# Engineering an antibody Fv against a DUF2789 domain-containing protein

The target, a DUF2789 domain-containing protein: MFEPQPTLELLFEQLGLDASEEAIDQFIKTHQLPADVALHQADFWTTGQRQFLESHWEKDDDWAIVVDELNQQLHVDSSPEV

The starting Fv, with heavy chain (HC) and light chain (LC) each numbered sequentially: VH: EVQLVQSGAEVKKPGESLKISCKGSGYSLNFLYVGWVRQMPGKGLEWMGDILPYRSKITYSEKFKVQVTISADKSISTAYLQWSSLKASDTAMYYCARGRSIKLTYRGYVMAYWGQGTLVTVSS VL: DIVMTQTPLSLSVTPGQPASISCRSSQSLVNSNGDTLLHWYLQKPGQSPQLLIYKASKRRSGVPDRFSGSGSGTDFTLKISRVEAEDVGVYYCSQSRQSPKTFGQGTKVEIK

Every structure and binding effect described here was predicted by computation rather than measured.

## CDR-L2 and target Lys59 and Asp60

The first design carried LC S61G, replacing a serine that grazed target Lys59. As modeled, the swap appeared to leave binding about the same, so the starting Fv remained the incumbent, the best design so far. Glycine made no lasting contact, suggesting that the serine had contributed little.

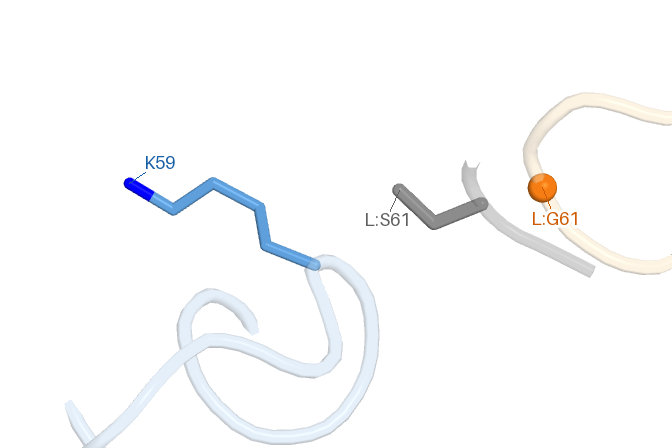
LC S61G beside target Lys59, with the old side chain gray, the new residue orange and the target blue. In every panel, a dashed line is a polar contact in that particular model; the discussion ignores those that don't recur across predictions.

Next door, LC R60D replaced an arginine that formed a salt bridge with target Asp60. With this swap introduced, binding was predicted to weaken greatly. No reliable complex emerged, probably because the charge reversal turned an attraction into a repulsion between carboxylates.

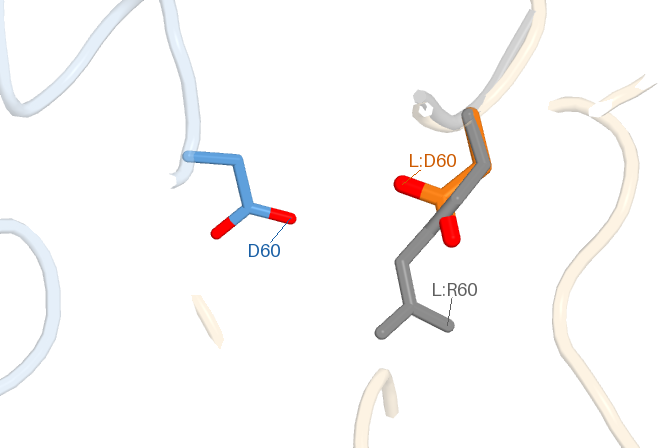
LC R60D, overlaid on the earlier pose, with target Asp60.

## CDR-H3 and its neighboring loops

HC L104W enlarged a CDR-H3 leucine that nestled among target Leu39, Trp57, Val67 and Asn71 and shared a backbone hydrogen bond with Leu39. After the swap, predicted affinity was lower. The Fv could not be placed with confidence, and the indole ring may have been too bulky for a site that accommodated leucine.

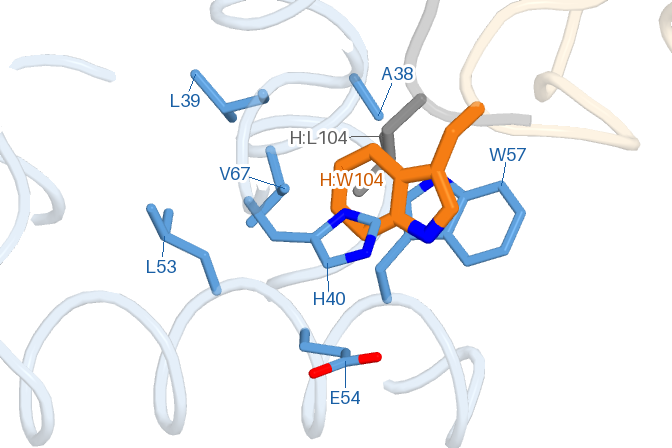
HC L104W among target Leu39, His40, Trp57 and Val67.

HC Y106R replaced a tyrosine lying against target Ala35, Ser79 and Pro80. The model left the interface about as strong as before, and the swap was not kept. Arginine rested on target His75 instead, while HC Lys57 lost contact with target Glu81. The tyrosine's particular contacts therefore seemed replaceable.

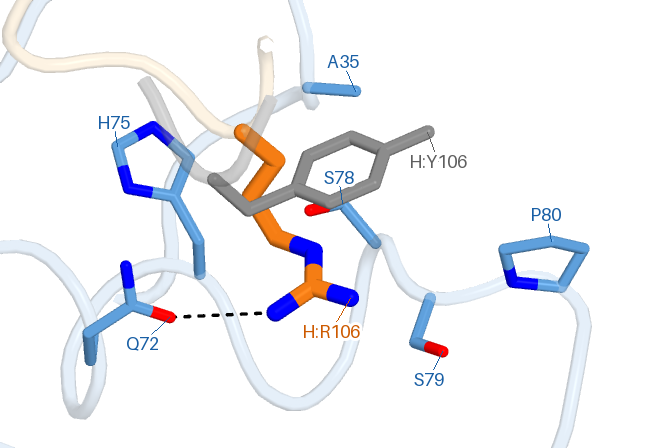
HC Y106R with target Ala35, His75, Ser79 and Pro80.

The next design combined HC S101P, T105S and Y106R. HC Ser101 had hydrogen-bonded to target Asp68 through both backbone and side chain. HC Thr105 had touched target Asp36 and Ala38, with its backbone bonded to Asn71, and HC Tyr106 lay as just described. The modeled combination appeared to impair binding and gave no dependable structure. Proline, which lacks both a backbone NH and a hydroxyl, was a plausible cause, but this design did not isolate it.

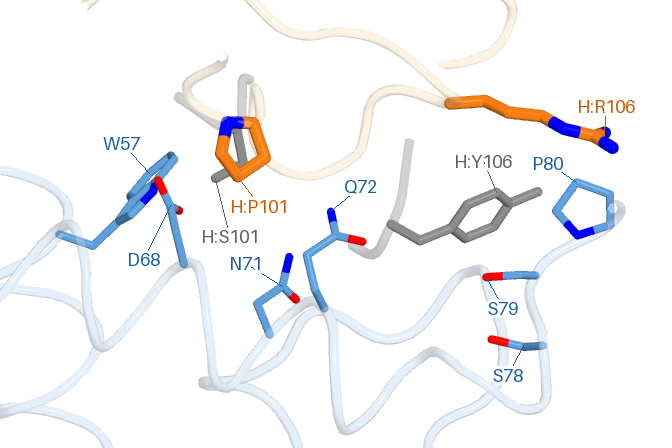
HC Y106R and S101P, overlaid on the earlier pose, with target Asp68, Ser79 and Pro80.

HC L32Y, K57I and L104F altered all three heavy-chain loops. Leu32 in CDR-H1 had touched target Ile65, Lys57 in CDR-H2 had met target Glu81 and Val82, and Leu104 had occupied the site by target Leu39. With these swaps introduced, binding was expected to weaken sharply. The binding geometry was uncertain. Crowding by the new rings or loss of a positive charge near target Glu81 could each have contributed.

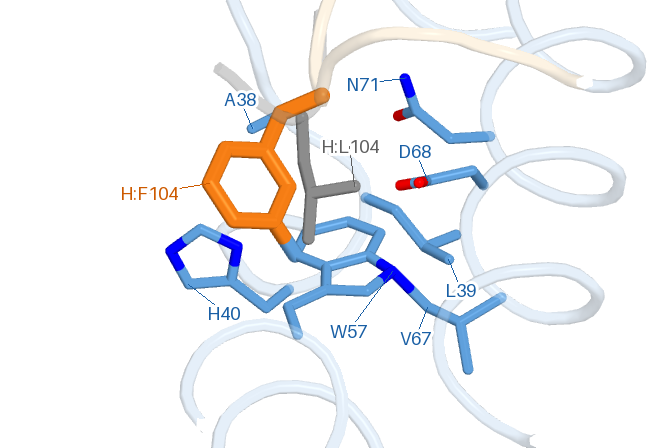
HC L104F with target Leu39, Trp57, Val67 and Asn71.

HC R100Y removed a CDR-H3 arginine that made a salt bridge with target Asp60 and a hydrogen bond to the backbone of target Trp57. After the swap, computed affinity was much lower, and no convincing complex formed. Neutral tyrosine could not replace the ion pair, which again suggested that this patch favored positive charge.

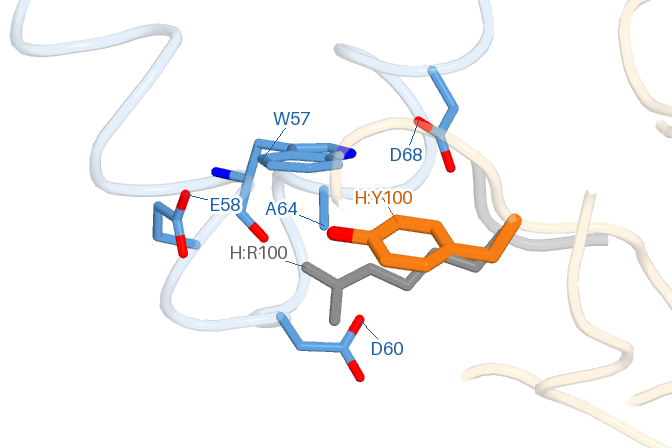
HC R100Y, overlaid on the earlier pose, with target Trp57 and Asp60.

## Along the target helix from Ile65 to Gln72

HC L32V shortened the CDR-H1 leucine that leaned on target Ile65. The model indicated a stronger interface, and this design became the incumbent. Valine itself held no steady contact. HC Tyr27 gained one with target Gln5, while HC Arg100 lost its packing against target Asp60 and HC Tyr113 its hydrogen bond to that residue. The smaller side chain may have let the loops settle differently, but the contacts did not clearly explain the gain.

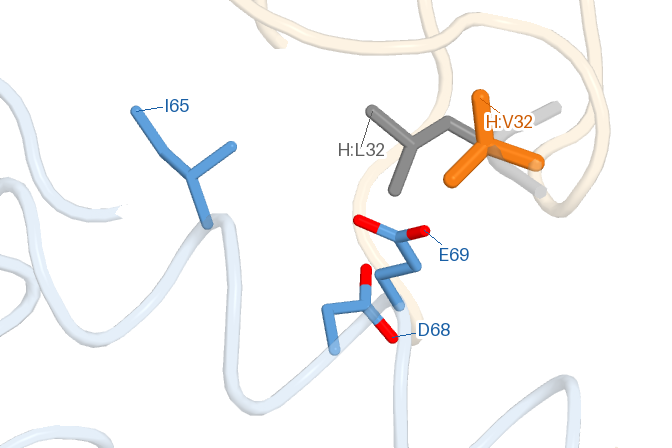
HC L32V with target Ile65, Asp68 and Glu69.

HC S101P was then tested alone. In the new incumbent, the serine touched target Trp57 and hydrogen-bonded to Asp68 and Gln72, with its backbone also bonded to Asp68. As modeled, proline appeared to impair binding severely, leaving no trustworthy pose. It could donate no hydrogen bonds, and its ring may also have distorted the loop.

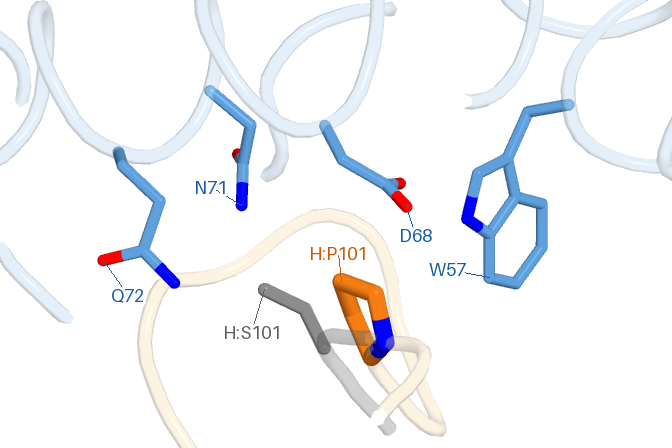
HC S101P with target Trp57, Asp68, Asn71 and Gln72.

HC G99F added a ring where a CDR-H3 glycine had only brushed target Asp68. With phenylalanine introduced, binding was predicted to weaken. The complex was poorly defined. Glycine may have mattered for its small size or backbone freedom, neither of which requires much contact with the target.

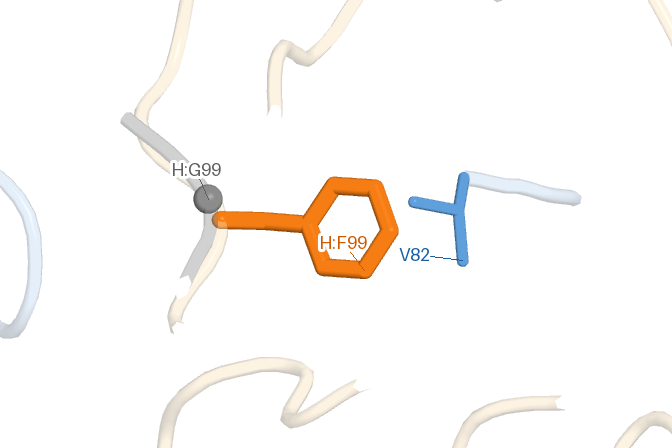
HC G99F with target Val82.

HC R98F changed an arginine at the base of CDR-H3 that made only glancing contact with target Ile65. After the swap, predicted affinity was far lower, and the Fv found no clear placement. So faint a contact did not explain the loss, though the arginine may have supported the loop or complemented the acidic helix.

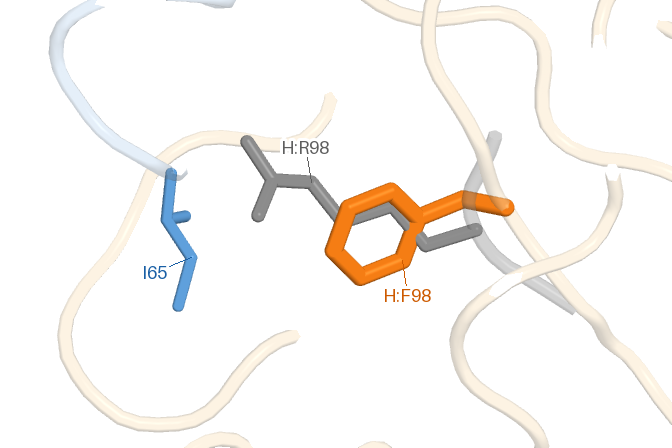
HC R98F, overlaid on the earlier pose, with target Ile65.

## The light-chain edge at target Asp60

LC S61K replaced the CDR-L2 serine, which now rested against target Asp60. The model indicated a much stronger interface, and the swap joined HC L32V in the incumbent. Lysine only skimmed Asp60, but contacts appeared elsewhere: HC Phe31 with target Leu8, HC Val32 with target Glu69, and HC Leu52 with target Val76. Since glycine here had earlier changed little, the gain probably came from adding lysine rather than removing serine. Its charge may have drawn the Fv into a better seat on the acidic surface.

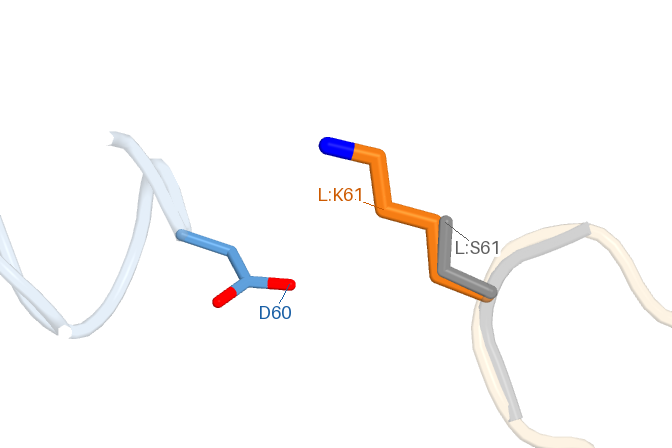
LC S61K and target Asp60, with the earlier binder overlaid on the new pose.

## The target's Ala35 to His40 segment and adjacent helix

HC V32T, S101P and L104F came together. In the incumbent, HC Val32 touched target Glu69 and Gln72, HC Ser101 bonded to target Asp68 and Asn71, and HC Leu104 sat among target Leu39, His40, Trp57 and Asn71. The modeled combination appeared to impair binding greatly and yielded no credible pose. Proline alone had been very costly before, so little could be inferred about the other swaps.

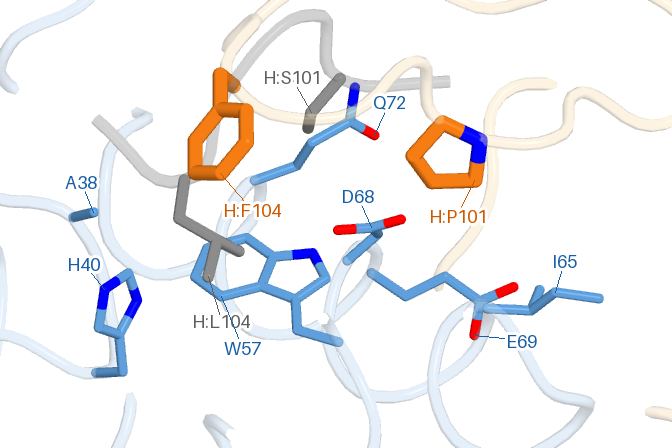
HC L104F and S101P with target His40, Trp57, Asp68 and Gln72.

HC T105L replaced the threonine lying against target Asp36 and Ala38. With leucine introduced, binding was expected to weaken greatly. The new side chain met target Val37 and Ala38, and the backbone of HC Lys103 lost its hydrogen bond to target Asn71. A purely hydrophobic residue may have suited the neighborhood of Asp36 poorly and shifted the loop.

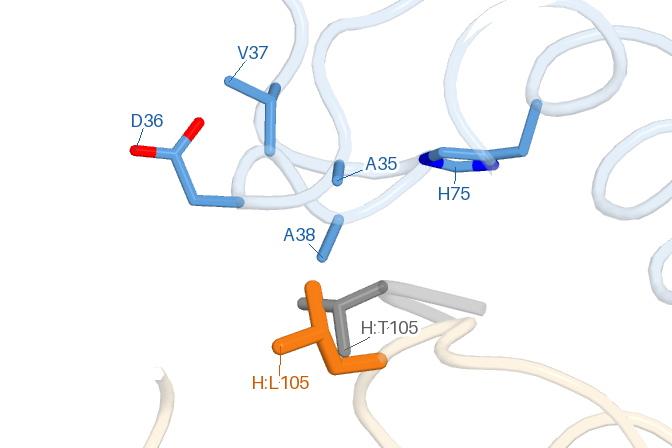
HC T105L with target Asp36, Val37 and Ala38.

Another design combined HC Y33R, T105H and Y106G. The backbone of Tyr33 in CDR-H1 had bonded to target Gln72, HC Thr105 had touched target Asp36 and Ala38, and HC Tyr106 had lain against target Gln72, His75 and Ser79. After these swaps, predicted affinity was higher, and all three entered the incumbent. HC Arg33 kept the bond to Gln72. HC His105 kept the threonine's contacts and added a backbone bond to target Asn71, while HC Gly106 paired backbone to backbone with target Ala35. A polar residue followed by a flexible glycine may have let the loop fit more closely, although no single swap could be credited.

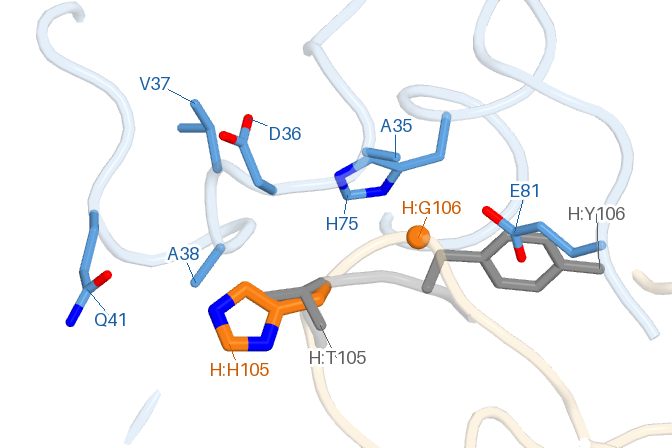
HC T105H and Y106G with target Ala35, Asp36 and Ala38.

HC F31Y, V32I and S101P followed. HC Phe31 had touched target Leu8, Glu69 and Gln73, HC Val32 had met target Glu69 and Gln72, and HC Ser101 had bonded to target Asp68 and Asn71. The model indicated a much weaker interface. Tyrosine and isoleucine preserved their predecessors' contacts, but proline merely rested on Asp68, without the serine's hydrogen bonds. The backbones of HC Arg33 and Gly99 also released target Gln72. New contacts, including a salt bridge from HC Arg100 to target Asp68, apparently did not compensate. Proline was again the likeliest cause, given its effect alone.

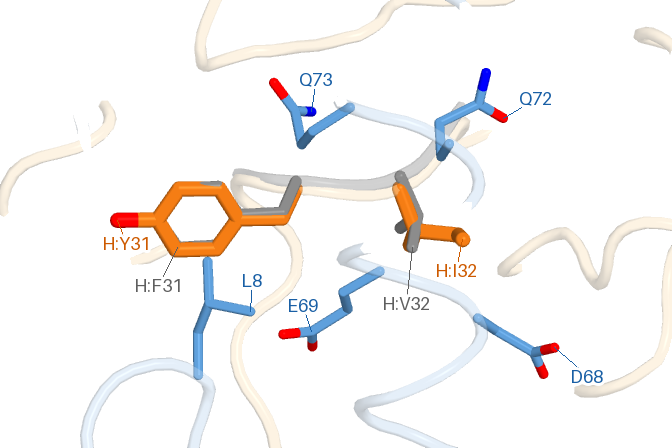
HC F31Y and V32I with target Leu8, Asp68, Glu69, Gln72 and Gln73.

## CDR-H3, CDR-L3 and the target's C-terminus

HC L104V was combined with LC S96L and R97Y in CDR-L3. HC Leu104 had filled the site by target Leu39 and Trp57, LC Ser96 had touched target Val82, and LC Arg97 had no stable partner on the target. As modeled, the swaps appeared to impair binding severely. Valine only grazed target Ala38 and lost the backbone bond to Leu39, and neither new LC residue held a contact. HC Tyr109 and LC Lys61 also lost their hydrogen bonds to target Val82 and Asp60, respectively. Valine was probably too short for the site, although the LC swaps may have shared responsibility.

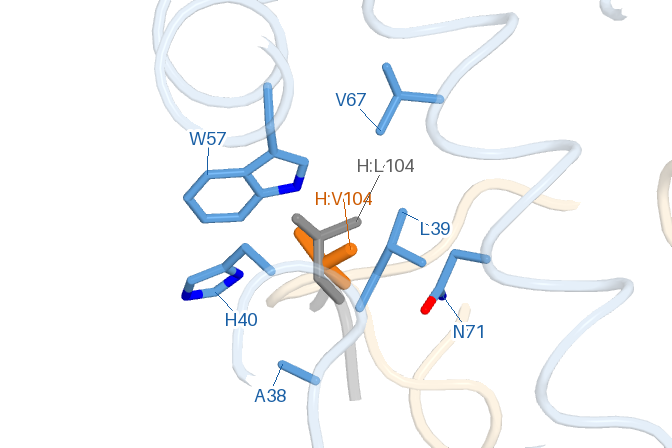
HC L104V with target Ala38, Leu39, His40 and Trp57.

## The whole interface

The best design carried HC L32V, Y33R, T105H and Y106G with LC S61K. It had a confidently modeled interface and was predicted to bind far better than the starting Fv.

Its sequence: VH: EVQLVQSGAEVKKPGESLKISCKGSGYSLNFVRVGWVRQMPGKGLEWMGDILPYRSKITYSEKFKVQVTISADKSISTAYLQWSSLKASDTAMYYCARGRSIKLHGRGYVMAYWGQGTLVTVSS VL: DIVMTQTPLSLSVTPGQPASISCRSSQSLVNSNGDTLLHWYLQKPGQSPQLLIYKASKRRKGVPDRFSGSGSGTDFTLKISRVEAEDVGVYYCSQSRQSPKTFGQGTKVEIK

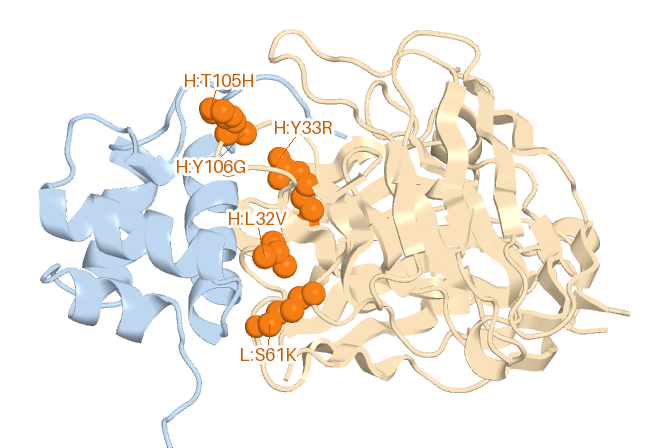
The final complex, with the target pale blue, the binder pale orange and side chains that differ from the start as orange spheres.

The predictions favored a CDR-H3 that combined a close fit with hydrogen bonding. At HC 104 they preferred leucine against target Leu39, His40 and Trp57: tryptophan fared worse alone, as did combinations containing phenylalanine or valine. At HC 101 they favored serine, bonded to target Asp68 and Asn71. Polar threonine or histidine suited HC 105, whereas HC 106 was more tolerant, with glycine in the best design.

They also favored positive charge toward the target's acidic residues: HC Arg100, LC Arg60 and LC Lys61 around target Asp60, and HC Arg98, which paired with target Glu69 in the final complex. Along the target helix, compact valine was preferred to leucine at HC 32, beside the aromatic HC Phe31. The changes they argued against were proline at HC 101, bulk at HC 99, a different size at HC 104, leucine at HC 105, and loss or reversal of those positive charges.